The target was a DUF6314 family protein from Gammaproteobacteria.

Target sequence: MPRAAPSQINESAIIELRARLTDIRQLNFTAKPGPYSRTGWAGRGEARVQVSDDDDGLRFHESGEFTPAATGIAVAFRNVYRWVLHADHISLWHERFGRDAAVWLFDLVPTTPREMVAAKSHRCGDDRYDARLRVADEGFDLRWAIAGPRKDETLMYKYRP

Starting minibinder sequence: DKIDAMIKLIEKNEDDPGARKLLKILREKKKEGIDDFTVKVPLKIPFFPGGIPIEFELEIRRR

The predicted pose of the binder on its target:
């Protein structure tokens, strides 16, 4: 039995992820600064996730709280990510006030049937943003890595139903 | 002190206009001895990707 071609692996990974994306209802994450970080934003966050299946993509409307370790004070936040699924990749956008204000971050490309990586770092000024996604049985994990003159941050996002 | 801890955290990111606005409010509340308030500003959080300010709401309540 021949092994699947790379394009078939990409299609399988996208199909597997799409099913899990629509089921997401919650997010828990940690922010862990590395040795070169000057931000001080170590902490933990949690959010409720509302998923809308729109004509231009799937939107994660995230509403929750982040508690910086330095302060112990929970702060409320809202975020919106738009997931645009294609046959062999997923484009990820960060937006708050609709599609016209959206910022494209990168394309996620499959590396295995259950893992994806950012094909190219997103650059914002002198900062670089990378991501790695792993499909779980009931959701998925998204690891962010942020590097810059003052930044050395790792975020571990756990998205679950 | 909660306000002092927050000021120290936000001071690390003063190049963001939202951070500067938040610092001004926090310093004024501290000077006036106000320890029961809510403030809402658009703020760039260093680890949120895309550089877009998010709605940041801080609530300090007297115990």

All structures and binding effects described here were predicted from modelled interfaces rather than measured.

## Round 1: F56I

F56, on the binder's second strand, lay against target V75. Tighter binding was computed for F56I, which became the baseline.

Isoleucine kept the V75 contact, while binder K12 gained contact with target G40 and binder L58 with target I73. A smaller, β-branched side chain suits a strand and may have let its neighbours settle closer to the target.

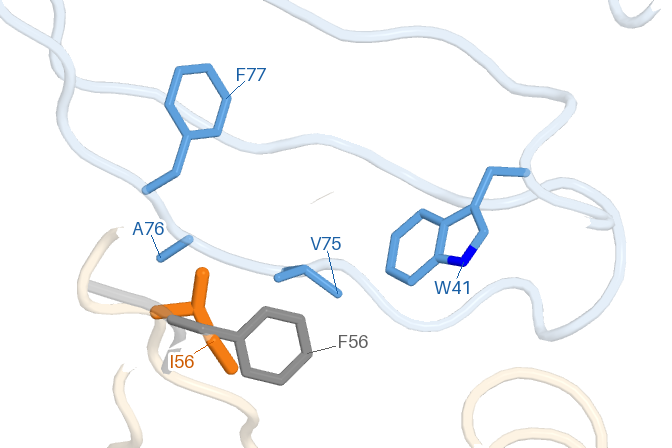
F56I near target W41, V75, A76 and F77, with the old side chain in gray, the new one in orange and target residues in blue. The close-ups each come from a single predicted structure, whose polar contacts are dashed; the text goes by what most predictions agree on, which may be fewer bonds.

## Round 2: I45A, P46D and I52E

Three binder loop residues changed together. I45 had touched target W41, and I52 target H94, R96 and V103. P46 had rested on target T39 and W41, with a backbone hydrogen bond to K151. Computationally, the triple variant bound favorably compared with the baseline and replaced it.

A45 made no consistent contact. D46 hydrogen-bonded to target T39, touched I146 and formed a salt bridge with K151, despite lying near the negative E153. E52 paired with target R96 and retained V103. Binder K12 and N13 also gained hydrogen bonds around target T39, G40 and W41. Placing acids beside basic target residues plausibly helped, although no single substitution could be credited.

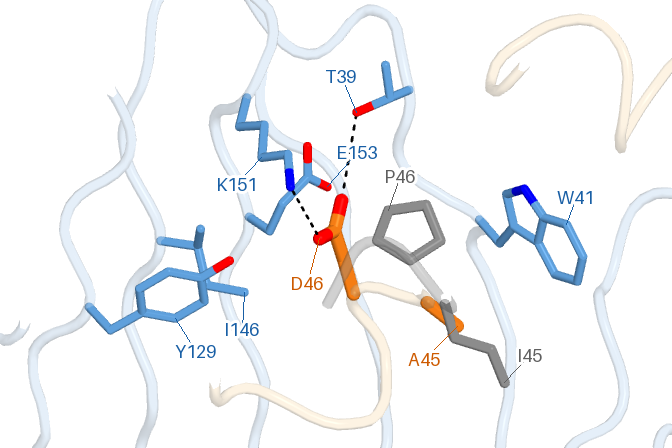
P46D and I45A near target T39, W41, I146, K151 and E153.

## Round 3: E55I

E55, on the binder's second strand, formed a salt bridge with target R78. The E55I variant's predicted engagement with the target faded sharply, and it was discarded.

Isoleucine only grazed target A76, F77 and R78. The salt bridge disappeared, but so did the distant hydrogen bonds from binder N13 to target T39 and W41. The contacts did not settle why the penalty was so large.

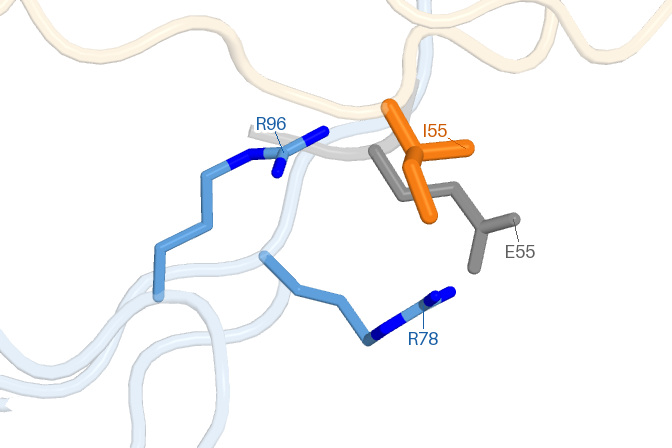
E55I near target R78 and R96.

## Round 4: M6G

M6, in the binder's first helix, nestled against target T71 and I73. For the binder carrying M6G, predicted association was strongly disfavored relative to the baseline, which stayed in place.

The variant could not be placed reliably on the target. Glycine removes the hydrophobic side chain and tends to destabilize helices, so both the contact and its supporting structure may have suffered.

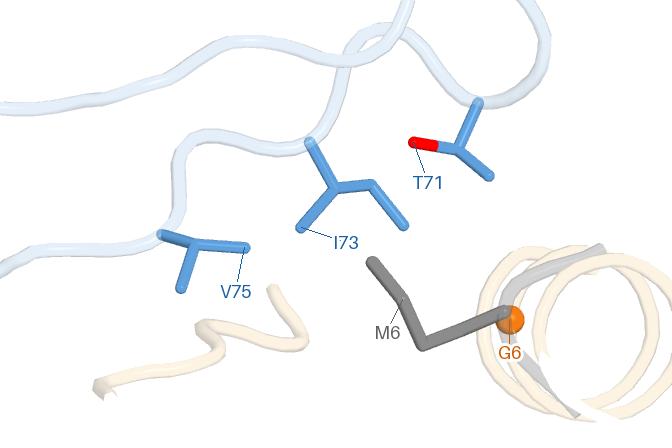
M6G laid onto the earlier design's pose, near target T71, I73 and V75.

## Round 5: F47P

Binder loop residue F47 touched target F29, W41 and F66, and its backbone hydrogen-bonded to Y157. The F47P variant was a keeper: it was predicted to bind better and became the baseline.

Proline gave up F29 but preserved the other interactions. Binder A45 now reached target W41 and binder F48 reached F66, although contacts with target I146 and the salt bridge from binder E52 to R96 were lost. Proline restricts the backbone and sits well against aromatic rings, so it may have held the loop in a shape suited to this patch.

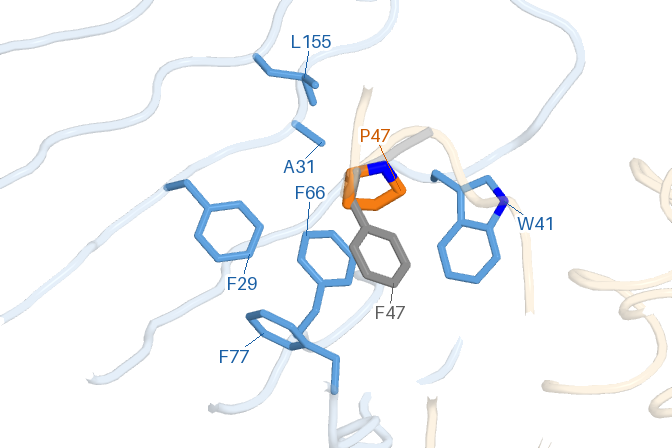
F47P among target F29, W41, F66, F77 and L155.

## Round 6: K44I

K44, in the binder's loop, only brushed target C124. Much weaker binding was computed for K44I, and the baseline was retained.

Isoleucine touched target L155, but the binder adopted a different pose. Replacing a largely free, charged side chain with a hydrophobic one may have encouraged a poorer arrangement. A residue with little direct contact could evidently still matter.

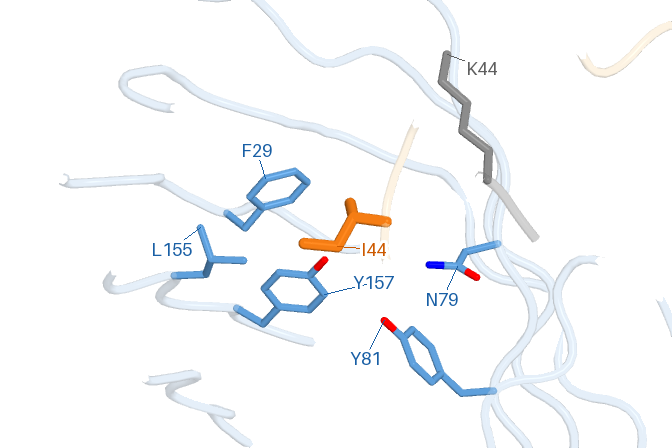
K44I with the old binder laid onto the new pose, near target F29, N79, Y81, L155 and Y157.

## Round 7: P47F, E57D and L58F

Binder P47 sat against target W41 and F66 and hydrogen-bonded to Y157. On the second strand, E57 made a backbone hydrogen bond with target A76, while L58 skimmed I73, A74 and V75. Computationally, the triple variant bound very unfavorably compared with the baseline and was set aside.

D57 kept the backbone bond and F58 reached target V75, but F47 retained only W41. Binder K12 and D46 also lost interactions with target T39. Undoing the proline probably contributed, given round 5, though the strand substitutions could have shared the blame.

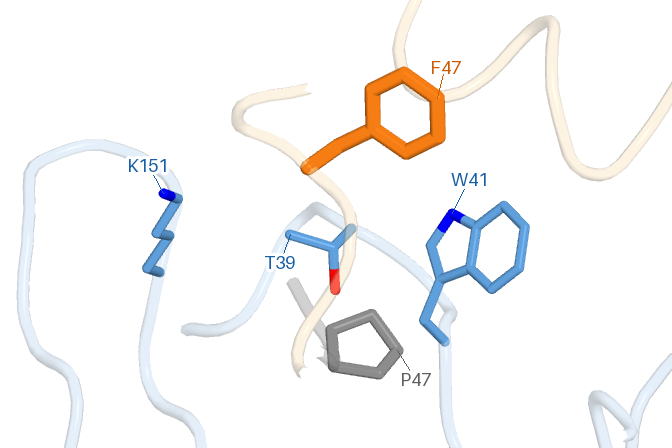
P47F with the old binder laid onto the new pose, near target T39, W41 and K151.

## Round 8: A45F

The small binder loop residue A45 touched target W41. With A45F, predicted engagement fell steeply, so alanine stayed.

Phenylalanine reached target W41, F66 and V75. However, binder D46 lost its hydrogen bond to target T39, and binder I54 lost contact with F77. The bulky ring likely gained its contacts by displacing other parts of the interface.

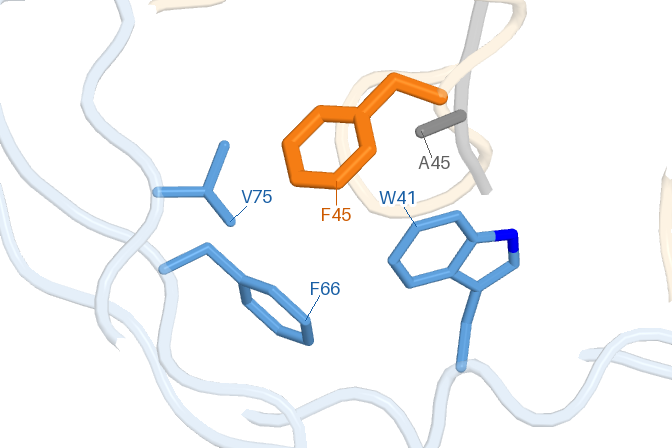
A45F near target W41, F66 and V75.

## Round 9: I54M

I54, on the binder's second strand, lay against target F77 and N79. For the binder carrying I54M, modelled association was heavily disfavored, and the substitution was rejected.

Methionine kept both contacts and extended to target R96, but the backbone hydrogen bond between binder E55 and target R78 disappeared. The longer, more flexible side chain may have disturbed the pairing of binder and target strands.

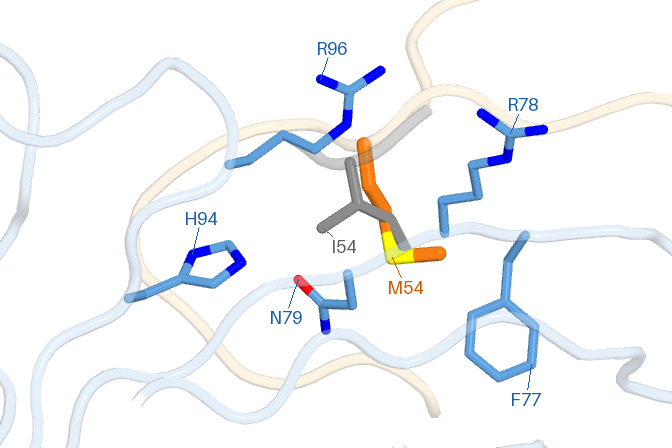
I54M near target F77, R78, N79 and R96.

## Round 10: M6F, E55A and E57I

Binder M6 touched target T71 and I73. E55 held target R78 through a salt bridge and a backbone hydrogen bond, and E57 bonded to the A76 backbone. This variant was dropped: it was predicted to bind far worse than the baseline.

F6 added target V75 to its contacts, but A55 had no stable partner, and I57 touched A76 without the backbone bond. The hydrogen bond from binder D46 to target T39 was also lost. Weakened strand pairing was a plausible cause, though the three effects could not be separated.

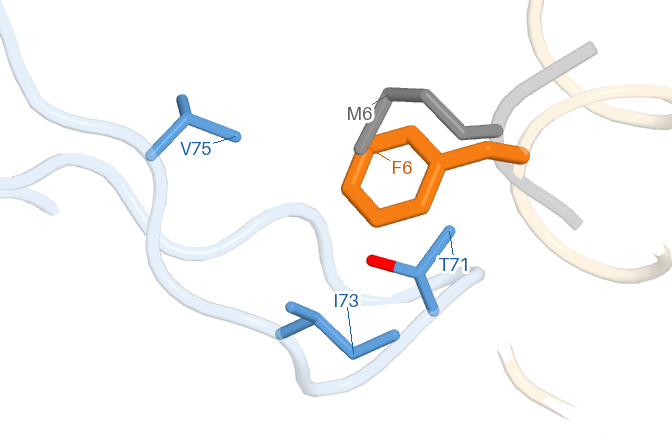
M6F near target T71, I73 and V75.

## Round 11: E57M

Binder E57 contributed a backbone hydrogen bond to target A76. Substantially weaker binding was computed for E57M, leaving the baseline unchanged.

Methionine preserved that bond and added contact with A76, so the contacts did not explain the result. Glutamate's charge or its preference for solvent may have mattered.

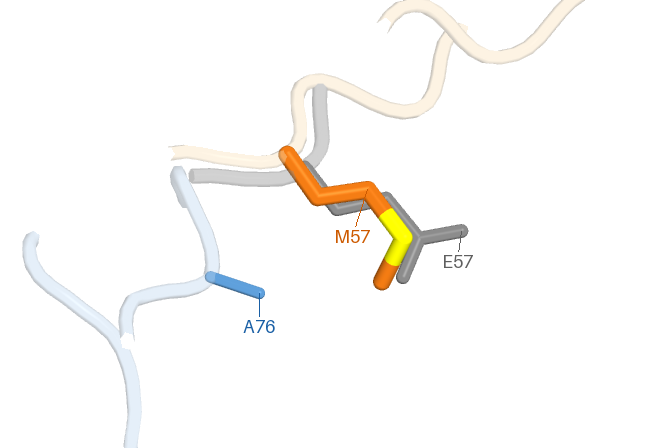
E57M beside target A76.

## Round 12: I54E

Binder I54 provided a hydrophobic contact with target F77 and also touched N79. Computationally, the binder carrying I54E compared very unfavorably with the baseline and was not retained.

No dependable binding arrangement emerged. A carboxylate beside the F77 ring would probably be costly to strip of water. Together with I54M, this suggested that both shape and hydrophobicity mattered here.

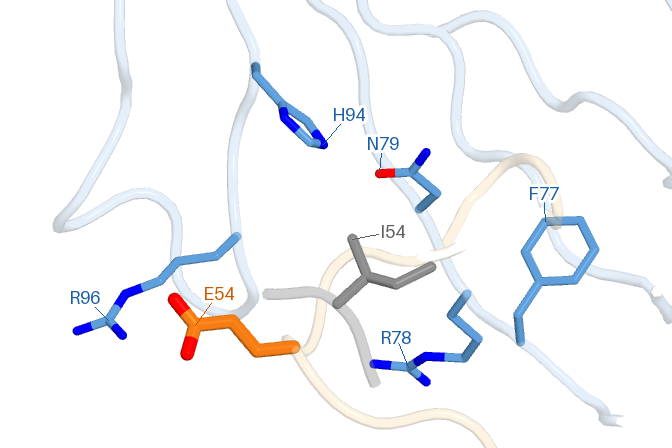
I54E laid onto the earlier design's pose, near target F77, R78, N79 and R96.

## Round 13: E55L

Binder E55 engaged target R78 through both its backbone and its charged side chain. The E55L variant's predicted engagement remained about steady, and the baseline kept glutamate.

Leucine lost the salt bridge but preserved the backbone hydrogen bond, while binder P42 gained contact with target F97. The charge pair therefore appeared dispensable. Isoleucine had fared much worse in round 3, perhaps because of its different branching, although that comparison involved an earlier baseline.

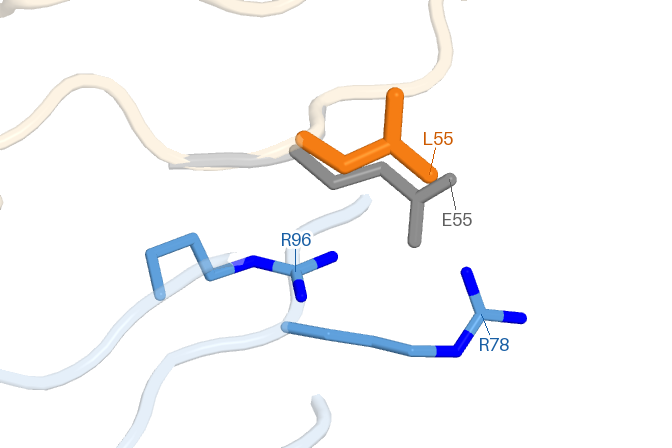
E55L near target R78 and R96.

## Round 14: F48M, G51K and I56V

In the binder's loop, F48 sat among target F29, F66 and F77, while G51 made glancing contact with H94, C124 and Y129. On the strand, I56 touched target V75. Predicted association of the triple variant was strongly disfavored, and none of the substitutions was carried forward.

M48 and V56 kept the same partners. K51 reached target V103 and H122, while binder E52 lost V103. Poorer filling of the aromatic pocket, loss of glycine's flexibility or the shorter valine could each have contributed.

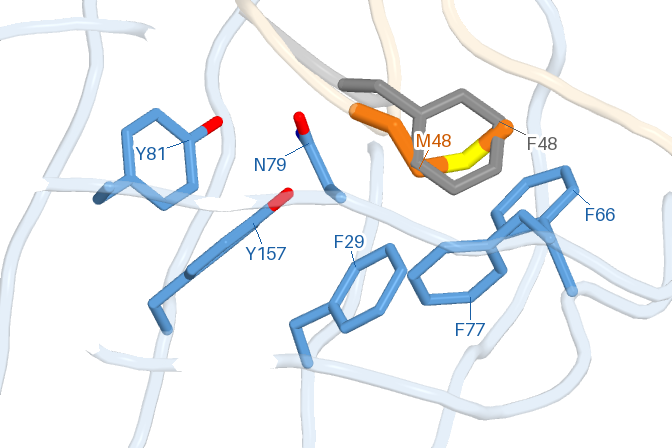
F48M among target F29, F66, F77 and Y81.

## Round 15: G50M, I54V and E55R

Binder loop residue G50 lightly touched target H94, L105, H122 and Y129. I54 contacted target F77 and N79, and E55 paired with R78. The variant was set aside, with far worse predicted binding than the baseline.

Its position on the target was too uncertain to assign contacts. Methionine may have crowded the loop, valine may have covered F77 less well, and arginine may have repelled R78. None of these explanations was isolated.

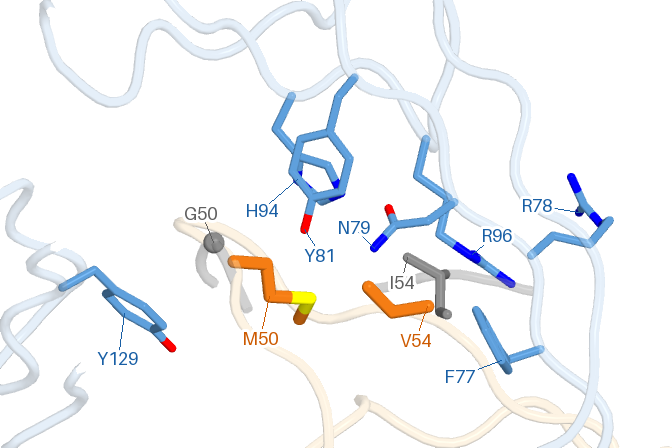
G50M and I54V near target F77, N79, H94 and Y129.

## Round 16: P49N

Binder loop residue P49 fitted among target Y129, W144, L155 and Y157, with a backbone hydrogen bond to Y81. Far weaker binding was computed for P49N, and proline was retained.

The variant had no reliable pose. Asparagine probably both loosened the loop and introduced a polar amide into a largely hydrophobic pocket.

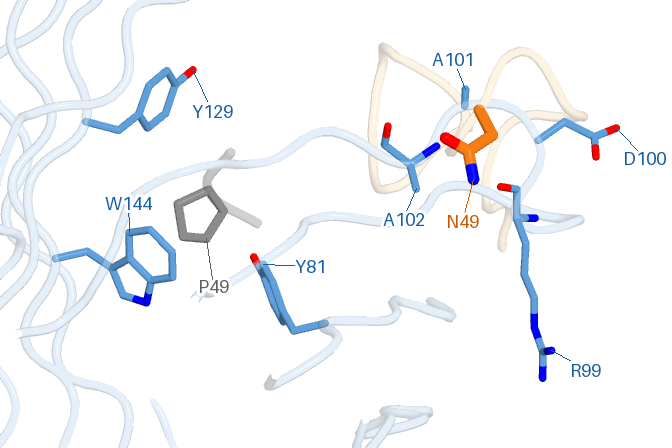
P49N laid onto the earlier design's pose, near target Y81, Y129 and W144.

## What the predictions favored

The best design came from round 5 and carried I45A, P46D, F47P, I52E and F56I. It had a confidently modelled interface and was predicted to bind far better than the starting design.

Final sequence: DKIDAMIKLIEKNEDDPGARKLLKILREKKKEGIDDFTVKVPLKADPFPGGEPIEIELEIRRR

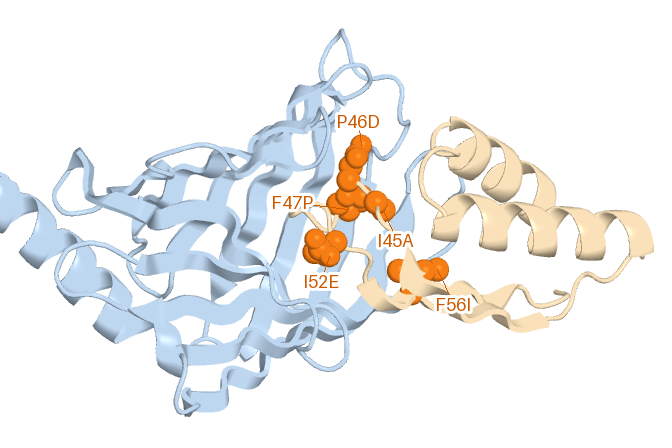
The final complex, with the target in pale blue, the binder in pale orange and side chains that differ from the start as orange spheres.

The predictions favored a compact, constrained binder loop against the target's aromatic surface. P47 met target W41 and F66, F48 sat among F29, F66 and F77, and P49 fitted beside Y129 and W144. A small residue at binder position 45 and an acid at 46, facing target T39 and K151, accompanied this arrangement, though their benefit was seen only together with I52E.

Along the binder's second strand, the predictions favored isoleucine at 54 against target F77 and at 56 against V75, with backbone hydrogen bonds from positions 55 and 57 to target R78 and A76. Position 55 accepted glutamate or leucine, while 57 did best as glutamate. The first helix supplied further hydrophobic contact, with M6 against target T71 and I73 and L9 against W41 and P68.

The predictions argued against glycine at binder position 6, isoleucine at 44 or 55, aromatic bulk at 45, polar replacements for P49 or I54, and methionine at 54 or 57. Extra hydrophobic contacts were repeatedly disfavored when they came at the expense of the loop's fit or the strand pairing.